The binder covers a surface of an actinomycete 8-oxo-dGTP diphosphatase where several strands meet their flanking loops. The strands offer histidines and hydrophobic side chains, one loop presents arginines beside a tryptophan and a tyrosine, and other loops supply aspartates.

Target sequence: MDNRGTCKTDAVTVDEDVHIVAAGLLKRGGRGLLLHRAPARRWYPDCWDLPGGHVEDGETPAAALRRELREELGVAAVITGTPFAQVIGADFRMDVWVVESWDGEPASLDPTEHDALAWLNHGEMTALKLADARLPALFEAALR

Starting binder, a three-helix protein of 72 residues: MSESERIILLIENLVKEGKLTPEEALQILKELAREYEEAIKNAKSEEEKEELEKSLKRVKKFIREMYEEIFQ

Predicted structure:
Amino acid sequence: MDNRGTCKTDAVTVDEDVHIVAAGLLKRGGRGLLLHRAPARRWYPDCWDLPGGHVEDGETPAAALRRELREELGVAAVITGTPFAQVIGADFRMDVWVVESWDGEPASLDPTEHDALAWLNHGEMTALKLADARLPALFEAALR
Amino acid sequence: MSESERIILLIENLVKEGKLTPEEALQILKELAREYEEAIKNAKSEEEKEELEKSLKRVKKFIREMYEEIFQ
Repeated sequence: MDNRGTCKTDAVTVDEDVHIVAAGLLKRGGRGLLLHRAPARRWYPDCWDLPGGHVEDGETPAAALRRELREELGVAAVITGTPFAQVIGADFRMDVWVVESWDGEPASLDPTEHDALAWLNHGEMTALKLADARLPALFEAALR
Repeated sequence: MSESERIILLIENLVKEGKLTPEEALQILKELAREYEEAIKNAKSEEEKEELEKSLKRVKKFIREMYEEIFQ
């Protein structure tokens, strides 16, 4: 079995052609937060995804996640330690933190990118159209 | 419209129509970039080389923008 979503020993070594993405699973009361990608988006429209984004030059993945959560949701999140999981694709690595503490109330701040948010347990989220098929395993592990 | 521009539009339409996934589209675009890189090495004139380099730049820019849009 390809163990790309949960095995840190298989992490892609960083080179110039690998895109680094940081994502956060905000956890509250046995539920995780997903954002609905707006239907007009060119890629992966009309499906549910984690908040986060591309790590910019000169930025650590944790710093990128803090910036993205402020921009997308309006929250100042506590991001510490190493990622909970890494999701490995052909040319990208997504570092995922479970985020348990933040200041602010999450809201969809740019509806052209994400037009809804929802707090979901594992069972509820598996019924949704998801941007990545590996999200259910991530929810199962993180929401235990 | 240049060859690379036509191919990019075709790929975008195929994704919009559900005939390609974004992941498949990226794979095709990366193969195309590699083909342009090899063609540059074998270019027979400066004019051909410059046209191929412009096409390569266009495809690489589109790939970069695509990743940025996918993950934000």

All structures are computed, and the effect of each change is judged from a prediction rather than a measurement. Each round is compared with the parent sequence, the best design up to that point.

## Round 1: Positions 67 and 68

In the binder's third helix, the changes are tyrosine 67 to isoleucine and glutamate 68 to tyrosine. Tyr67 rests against target His19 and Asp91, while Glu68 has no consistent partner. The pair is predicted to strengthen binding and is carried forward.

The binder shifts, with Ile67 keeping the same partners, Tyr68 meeting target His54 and binder Phe71 reaching target Gly53. Binder Glu69 loses its packing against target Trp43. The new aromatic contact may help, but neither change is tested alone.

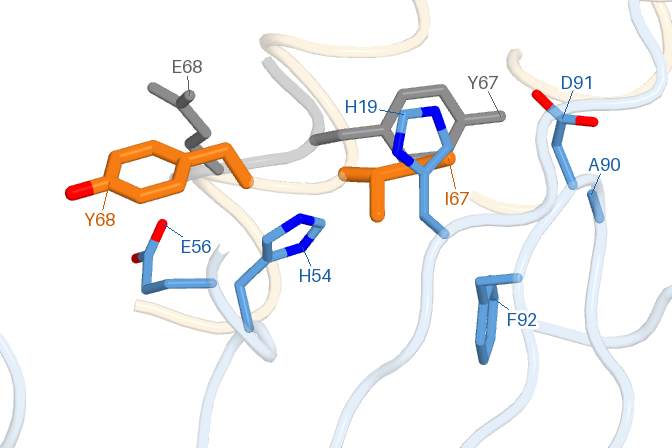
Tyrosine 67 to isoleucine and glutamate 68 to tyrosine, with old side chains gray, new ones orange and target residues, including His19, His54 and Asp91, blue. These views use one predicted model apiece and draw its polar contacts as dashes; some don't hold up in repeat predictions, and the text doesn't count them.

## Round 2: Position 63

The change is isoleucine 63 to threonine, at a third-helix site lying against target Asp91. It is strongly favored by the calculation and enters the parent sequence.

Thr63 only grazes Asp91. Binder Leu26 now meets target Phe92, while binder Phe71 leaves target Gly53. Removing a bulky hydrocarbon from beside a carboxylate may let the helices settle better.

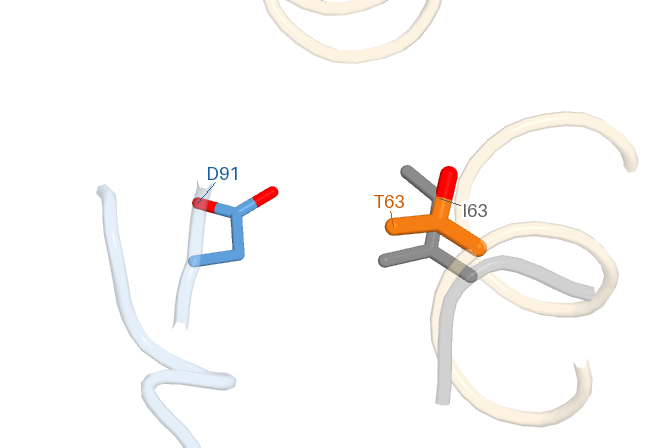
Isoleucine 63 to threonine, beside target Asp91.

## Round 3: Positions 62 and 64

This round combines phenylalanine 62 to glutamate with arginine 64 to tyrosine. In the third helix, Phe62 contacts target Trp43 and Arg64 contacts target His19. The variant is much less likely to bind, by the model, and is dropped.

It cannot be placed reliably on the target. Trading an aromatic neighbor of Trp43 for a charge is a plausible cost, although either change could be responsible.

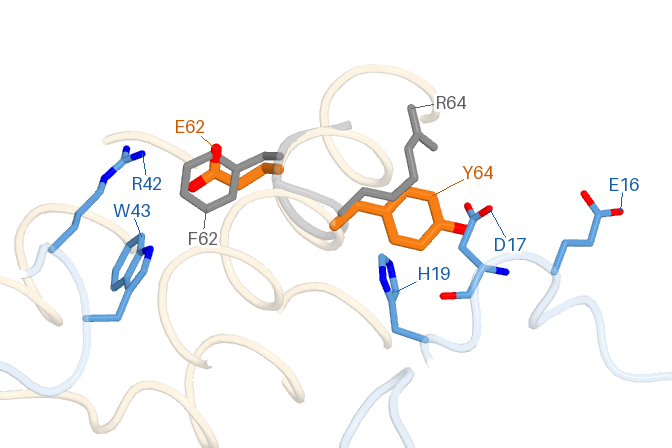
Phenylalanine 62 to glutamate and arginine 64 to tyrosine, overlaid on the parent pose near target His19 and Trp43.

## Round 4: Position 30

In the second helix, the change is lysine 30 to tyrosine. The lysine lies along target Asp91. The substitution is expected to reduce affinity sharply, so lysine stays.

Tyr30 touches target Ala90 and Asp91, but binder Leu26 parts from target Phe92. A rigid, neutral ring probably suits this acidic loop less well than a flexible, positive side chain.

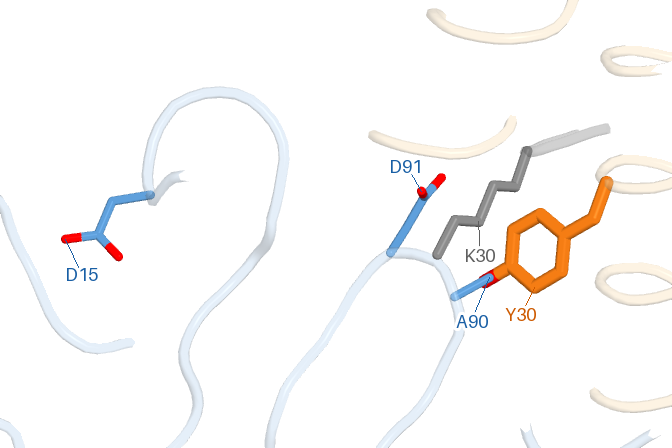
Lysine 30 to tyrosine, with target Asp15, Ala90 and Asp91.

## Round 5: Position 69

The change is glutamate 69 to phenylalanine, late in the third helix. Glu69 forms a salt bridge with target Arg42, a hydrogen bond to Trp43 and a backbone hydrogen bond to Arg41. Phenylalanine is predicted to destabilize the complex greatly and is not kept.

No dependable binding arrangement emerges, probably because the ring can replace neither the charge nor the side-chain hydrogen bond.

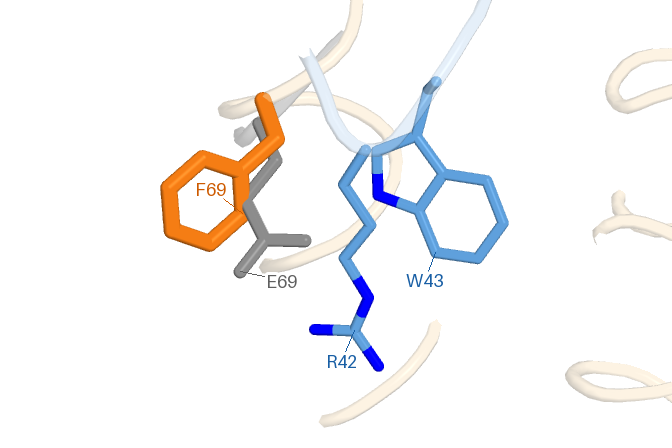
Glutamate 69 to phenylalanine, beside target Arg42 and Trp43.

## Round 6: Positions 23 and 69

Here glutamate 23 to leucine accompanies glutamate 69 to tryptophan. Glu23, in the second helix, touches target Phe92 and hydrogen bonds to the Ala90 backbone, while its own backbone bonds to target Tyr44. Glu69 engages target Arg41, Arg42 and Trp43. The calculation strongly disfavors the pair, and the parent sequence stands.

The binder's placement is uncertain. Losing Glu69 could suffice, given round 5, so the effect of Leu23 remains unknown.

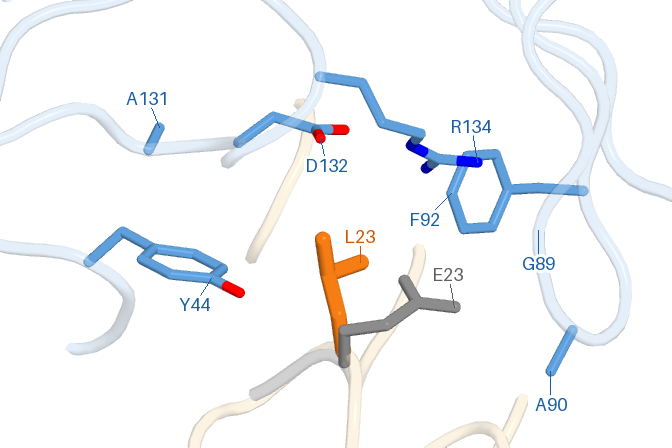
Glutamate 23 to leucine, near target Tyr44, Ala90 and Phe92.

## Round 7: Position 26

The change is leucine 26 to isoleucine, where the second helix leans on target Phe92. It is predicted to weaken binding substantially and is set aside.

Ile26 contacts target Ala90 instead, and binder Glu23 also settles against Ala90. Branching closer to the backbone may keep isoleucine from reaching the aromatic ring.

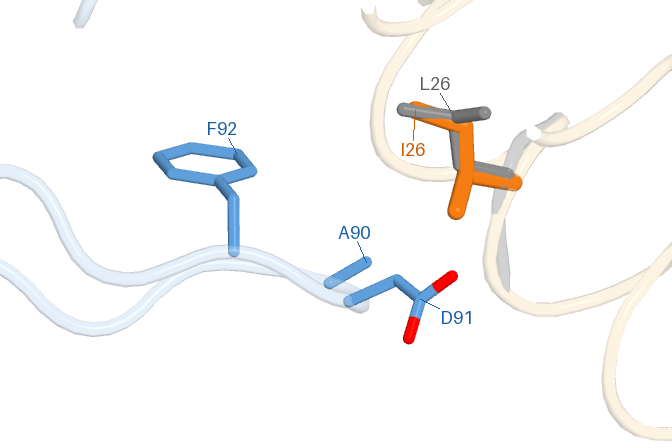
Leucine 26 to isoleucine, with target Ala90, Asp91 and Phe92.

## Round 8: Position 30

Changing lysine 30 to proline replaces a side chain that rests on target Asp91. By the model, this variant is far less likely to bind, and it is discarded.

Pro30 scarcely reaches target Ala90 and Asp91, and binder Leu26 loses target Phe92. Proline removes the positive charge and, lacking an amide hydrogen, probably disturbs the helix.

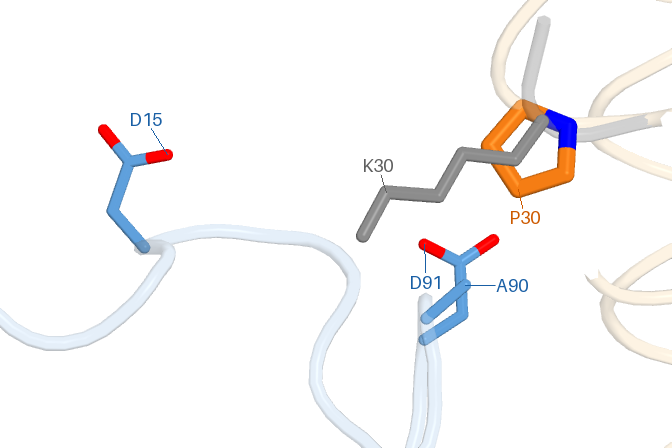
Lysine 30 to proline, near target Asp15, Ala90 and Asp91.

## Round 9: Position 71

At the end of the third helix, the change is phenylalanine 71 to leucine. Phe71 sits on target strand residues Val21 and Phe92. Leucine is expected to reduce affinity markedly and is not adopted.

Leu71 keeps both partners and adds target His19, and binder Tyr68 gains a hydrogen bond to target Glu56. However, binder Leu26 separates from Phe92. The larger, flat ring may fill this hydrophobic site in a way the added contacts cannot replace.

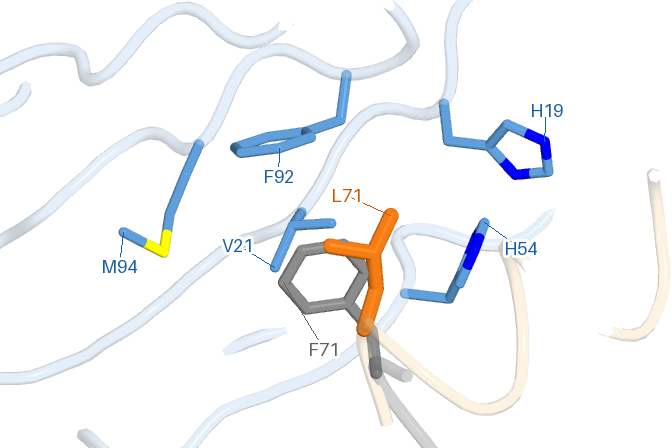
Phenylalanine 71 to leucine, among target His19, Val21 and Phe92.

## Round 10: Position 69

The change is glutamate 69 to glycine, at the site whose side chain pairs with target Arg42 and Trp43. Glycine is heavily disfavored by the calculation, and glutamate remains.

Only the backbone hydrogen bond to target Arg41 survives. Since both small and bulky replacements fare poorly, the carboxylate itself appears important, though glycine may also loosen the helix.

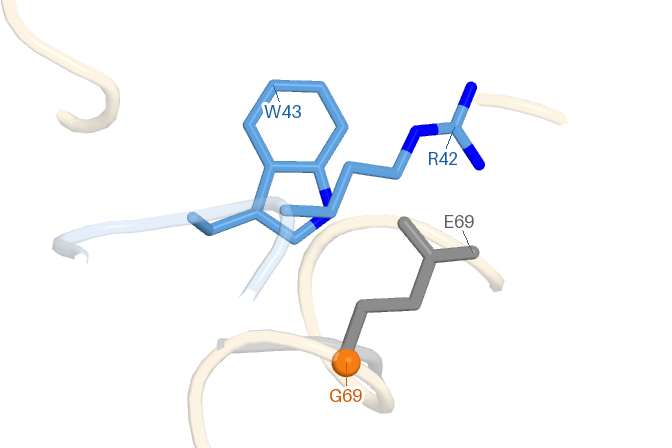
Glutamate 69 to glycine, with target Arg42 and Trp43.

## Round 11: Position 66

This round changes methionine 66 to tryptophan, where the third helix contacts target Trp43. The change is predicted to destabilize the complex severely and is dropped.

The model finds no reliable orientation for the binder. Binder Val15, Pro22, Phe62 and Ile70 already surround Trp43, so there may be room for a pliable methionine but not another indole.

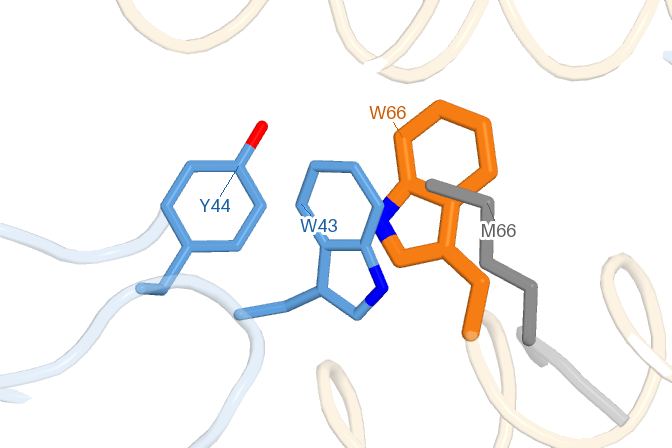
Methionine 66 to tryptophan, beside target Trp43 and Tyr44.

## Round 12: Position 63

The change is threonine 63 to arginine, at a site in light contact with target Asp91. Predicted binding is essentially unchanged, and the parent sequence keeps threonine.

Arg63 forms a salt bridge with Asp91, but binder Lys30 loses its contact there and binder Leu26 leaves target Phe92. The gain and losses may cancel.

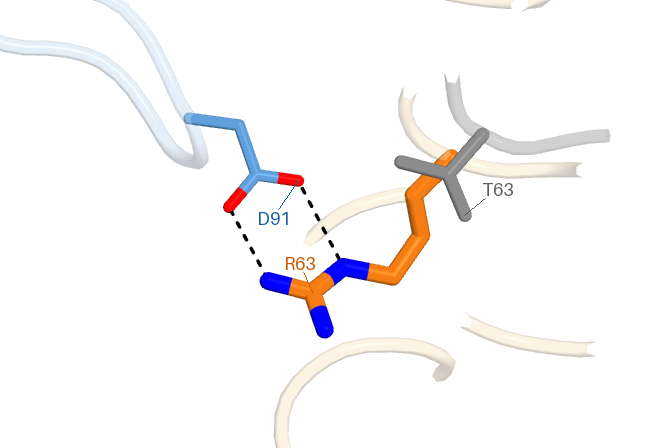
Threonine 63 to arginine, next to target Asp91.

## Round 13: Positions 70 and 71

The changes are isoleucine 70 to valine and phenylalanine 71 to glutamine. Ile70 lies against target Trp43 and Tyr44, with a backbone hydrogen bond to Arg37, while Phe71 covers target Val21 and Phe92. Together the changes are predicted to weaken binding greatly, and neither is retained.

New contacts cannot be assigned with confidence. Both changes remove hydrophobic surface, a likely cost that cannot be apportioned between them.

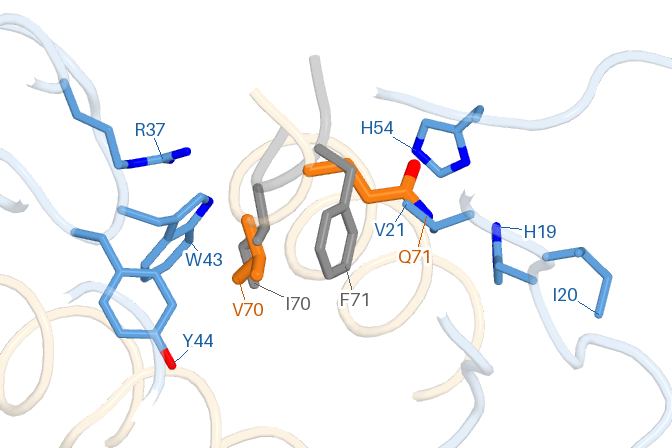
Isoleucine 70 to valine and phenylalanine 71 to glutamine, overlaid on the parent pose near target Val21, Trp43 and Tyr44.

## Round 14: Position 63

Changing threonine 63 to asparagine alters a residue that just brushes target Asp91. This is expected to reduce affinity considerably, so threonine stays.

Asn63 also makes only glancing contact. Binder Glu23 gains target Gly89, while binder Leu26 loses target Phe92. Polarity alone is apparently insufficient here, but the contacts do not explain the large penalty, since the arginine variant also loses the Leu26 contact.

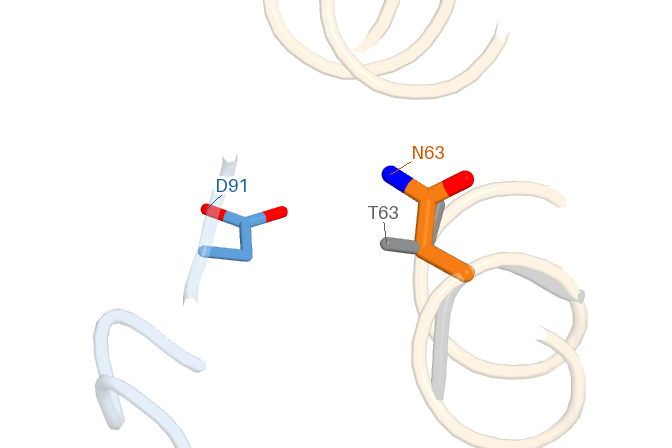
Threonine 63 to asparagine near target Asp91, with the parent binder overlaid on the new pose.

## Round 15: Position 23

The change is glutamate 23 to histidine, at the second-helix site contacting target Tyr44, Ala90 and Phe92. Histidine is predicted to stabilize the complex and joins the parent sequence.

His23 gives up the Ala90 hydrogen bond but keeps the Phe92 contact and the backbone bond to Tyr44. Its ring now rests against target Tyr44 and Asp132 and hydrogen bonds to both. Histidine probably suits these aromatic and acidic neighbors better than a negative charge does.

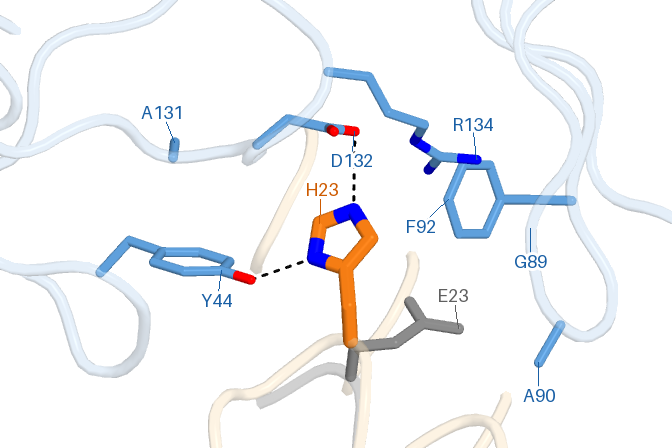
Glutamate 23 to histidine, among target Tyr44, Phe92 and Asp132.

## Round 16: Position 37

Farther along the second helix, the change is glutamate 37 to proline. Glu37 has no persistent target contact. The calculation neither favors nor disfavors the variant, which is not carried forward.

Pro37 likewise finds no steady partner. Any local helix distortion may be too remote from the interface to matter, although this does not show that proline is harmless to folding.

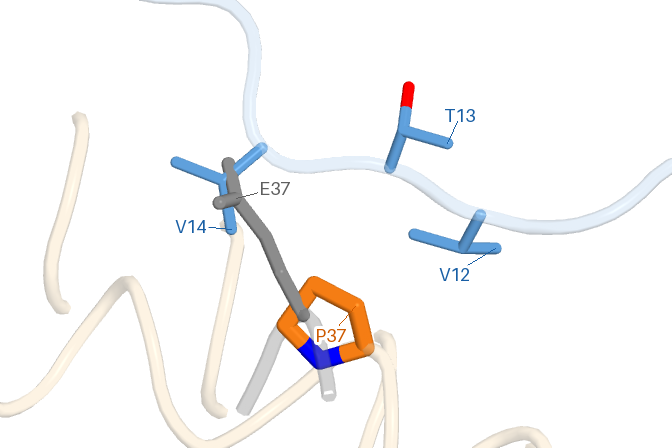
Glutamate 37 to proline, with target Val12, Thr13 and Val14.

## Round 17: Position 30

The change is lysine 30 to arginine, where lysine now contacts target Ala90 and Asp91. The variant is about as likely to bind, by the model, and lysine is kept.

Arg30 holds the same partners, although binder Gln27 loses its contact with Ala90. Alongside the tyrosine and proline results, this suggests a preference for a long, flexible, positive side chain.

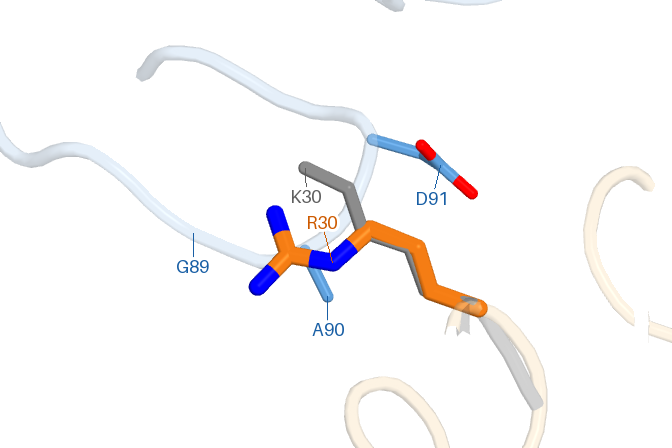
Lysine 30 to arginine, near target Gly89, Ala90 and Asp91.

## The resulting design

The best design overall comes from round 15: MSESERIILLIENLVKEGKLTPHEALQILKELAREYEEAIKNAKSEEEKEELEKSLKRVKKFTREMIYEIFQ

It carries His23, Thr63, Ile67 and Tyr68 as changes from the start, over which it is strongly favored by the calculation. Its interface is predicted with confidence.

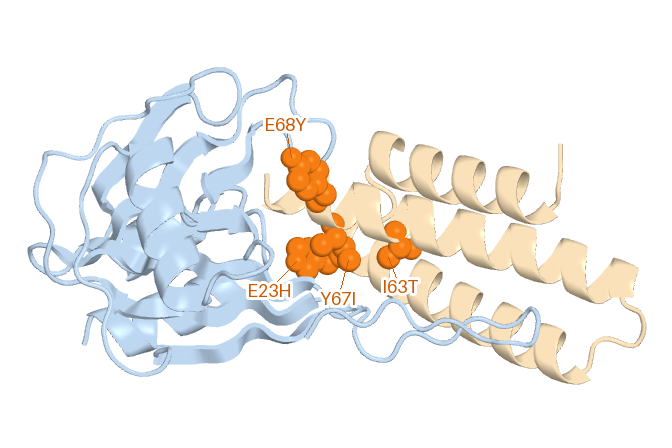
The whole final complex, with the target pale blue, the binder pale orange and side chains that differ from the start as orange spheres.

## What this target wants from a binder

At the target's Arg41 to Tyr44 loop, the predictions favor a glutamate at binder position 69 and a hydrophobic cradle for Trp43 that includes binder Phe62, Met66 and Ile70. Of those cradle residues, only Met66 is tested alone. Around target Phe92, they favor binder Phe71 and Leu26, where shape appears to matter beyond hydrophobicity. Binder Ile67 and Tyr68, facing target His19 and His54, are supported as a pair.

Near the target's aspartates, the predictions favor a hydrogen-bonding histidine at binder position 23 and lysine or arginine at 30. At 63, threonine or arginine is preferred to isoleucine or asparagine. They argue against removing the carboxylate at 69, placing tryptophan at 66, putting tyrosine or proline at 30, or assuming that conservative swaps at 26 and 71 are safe.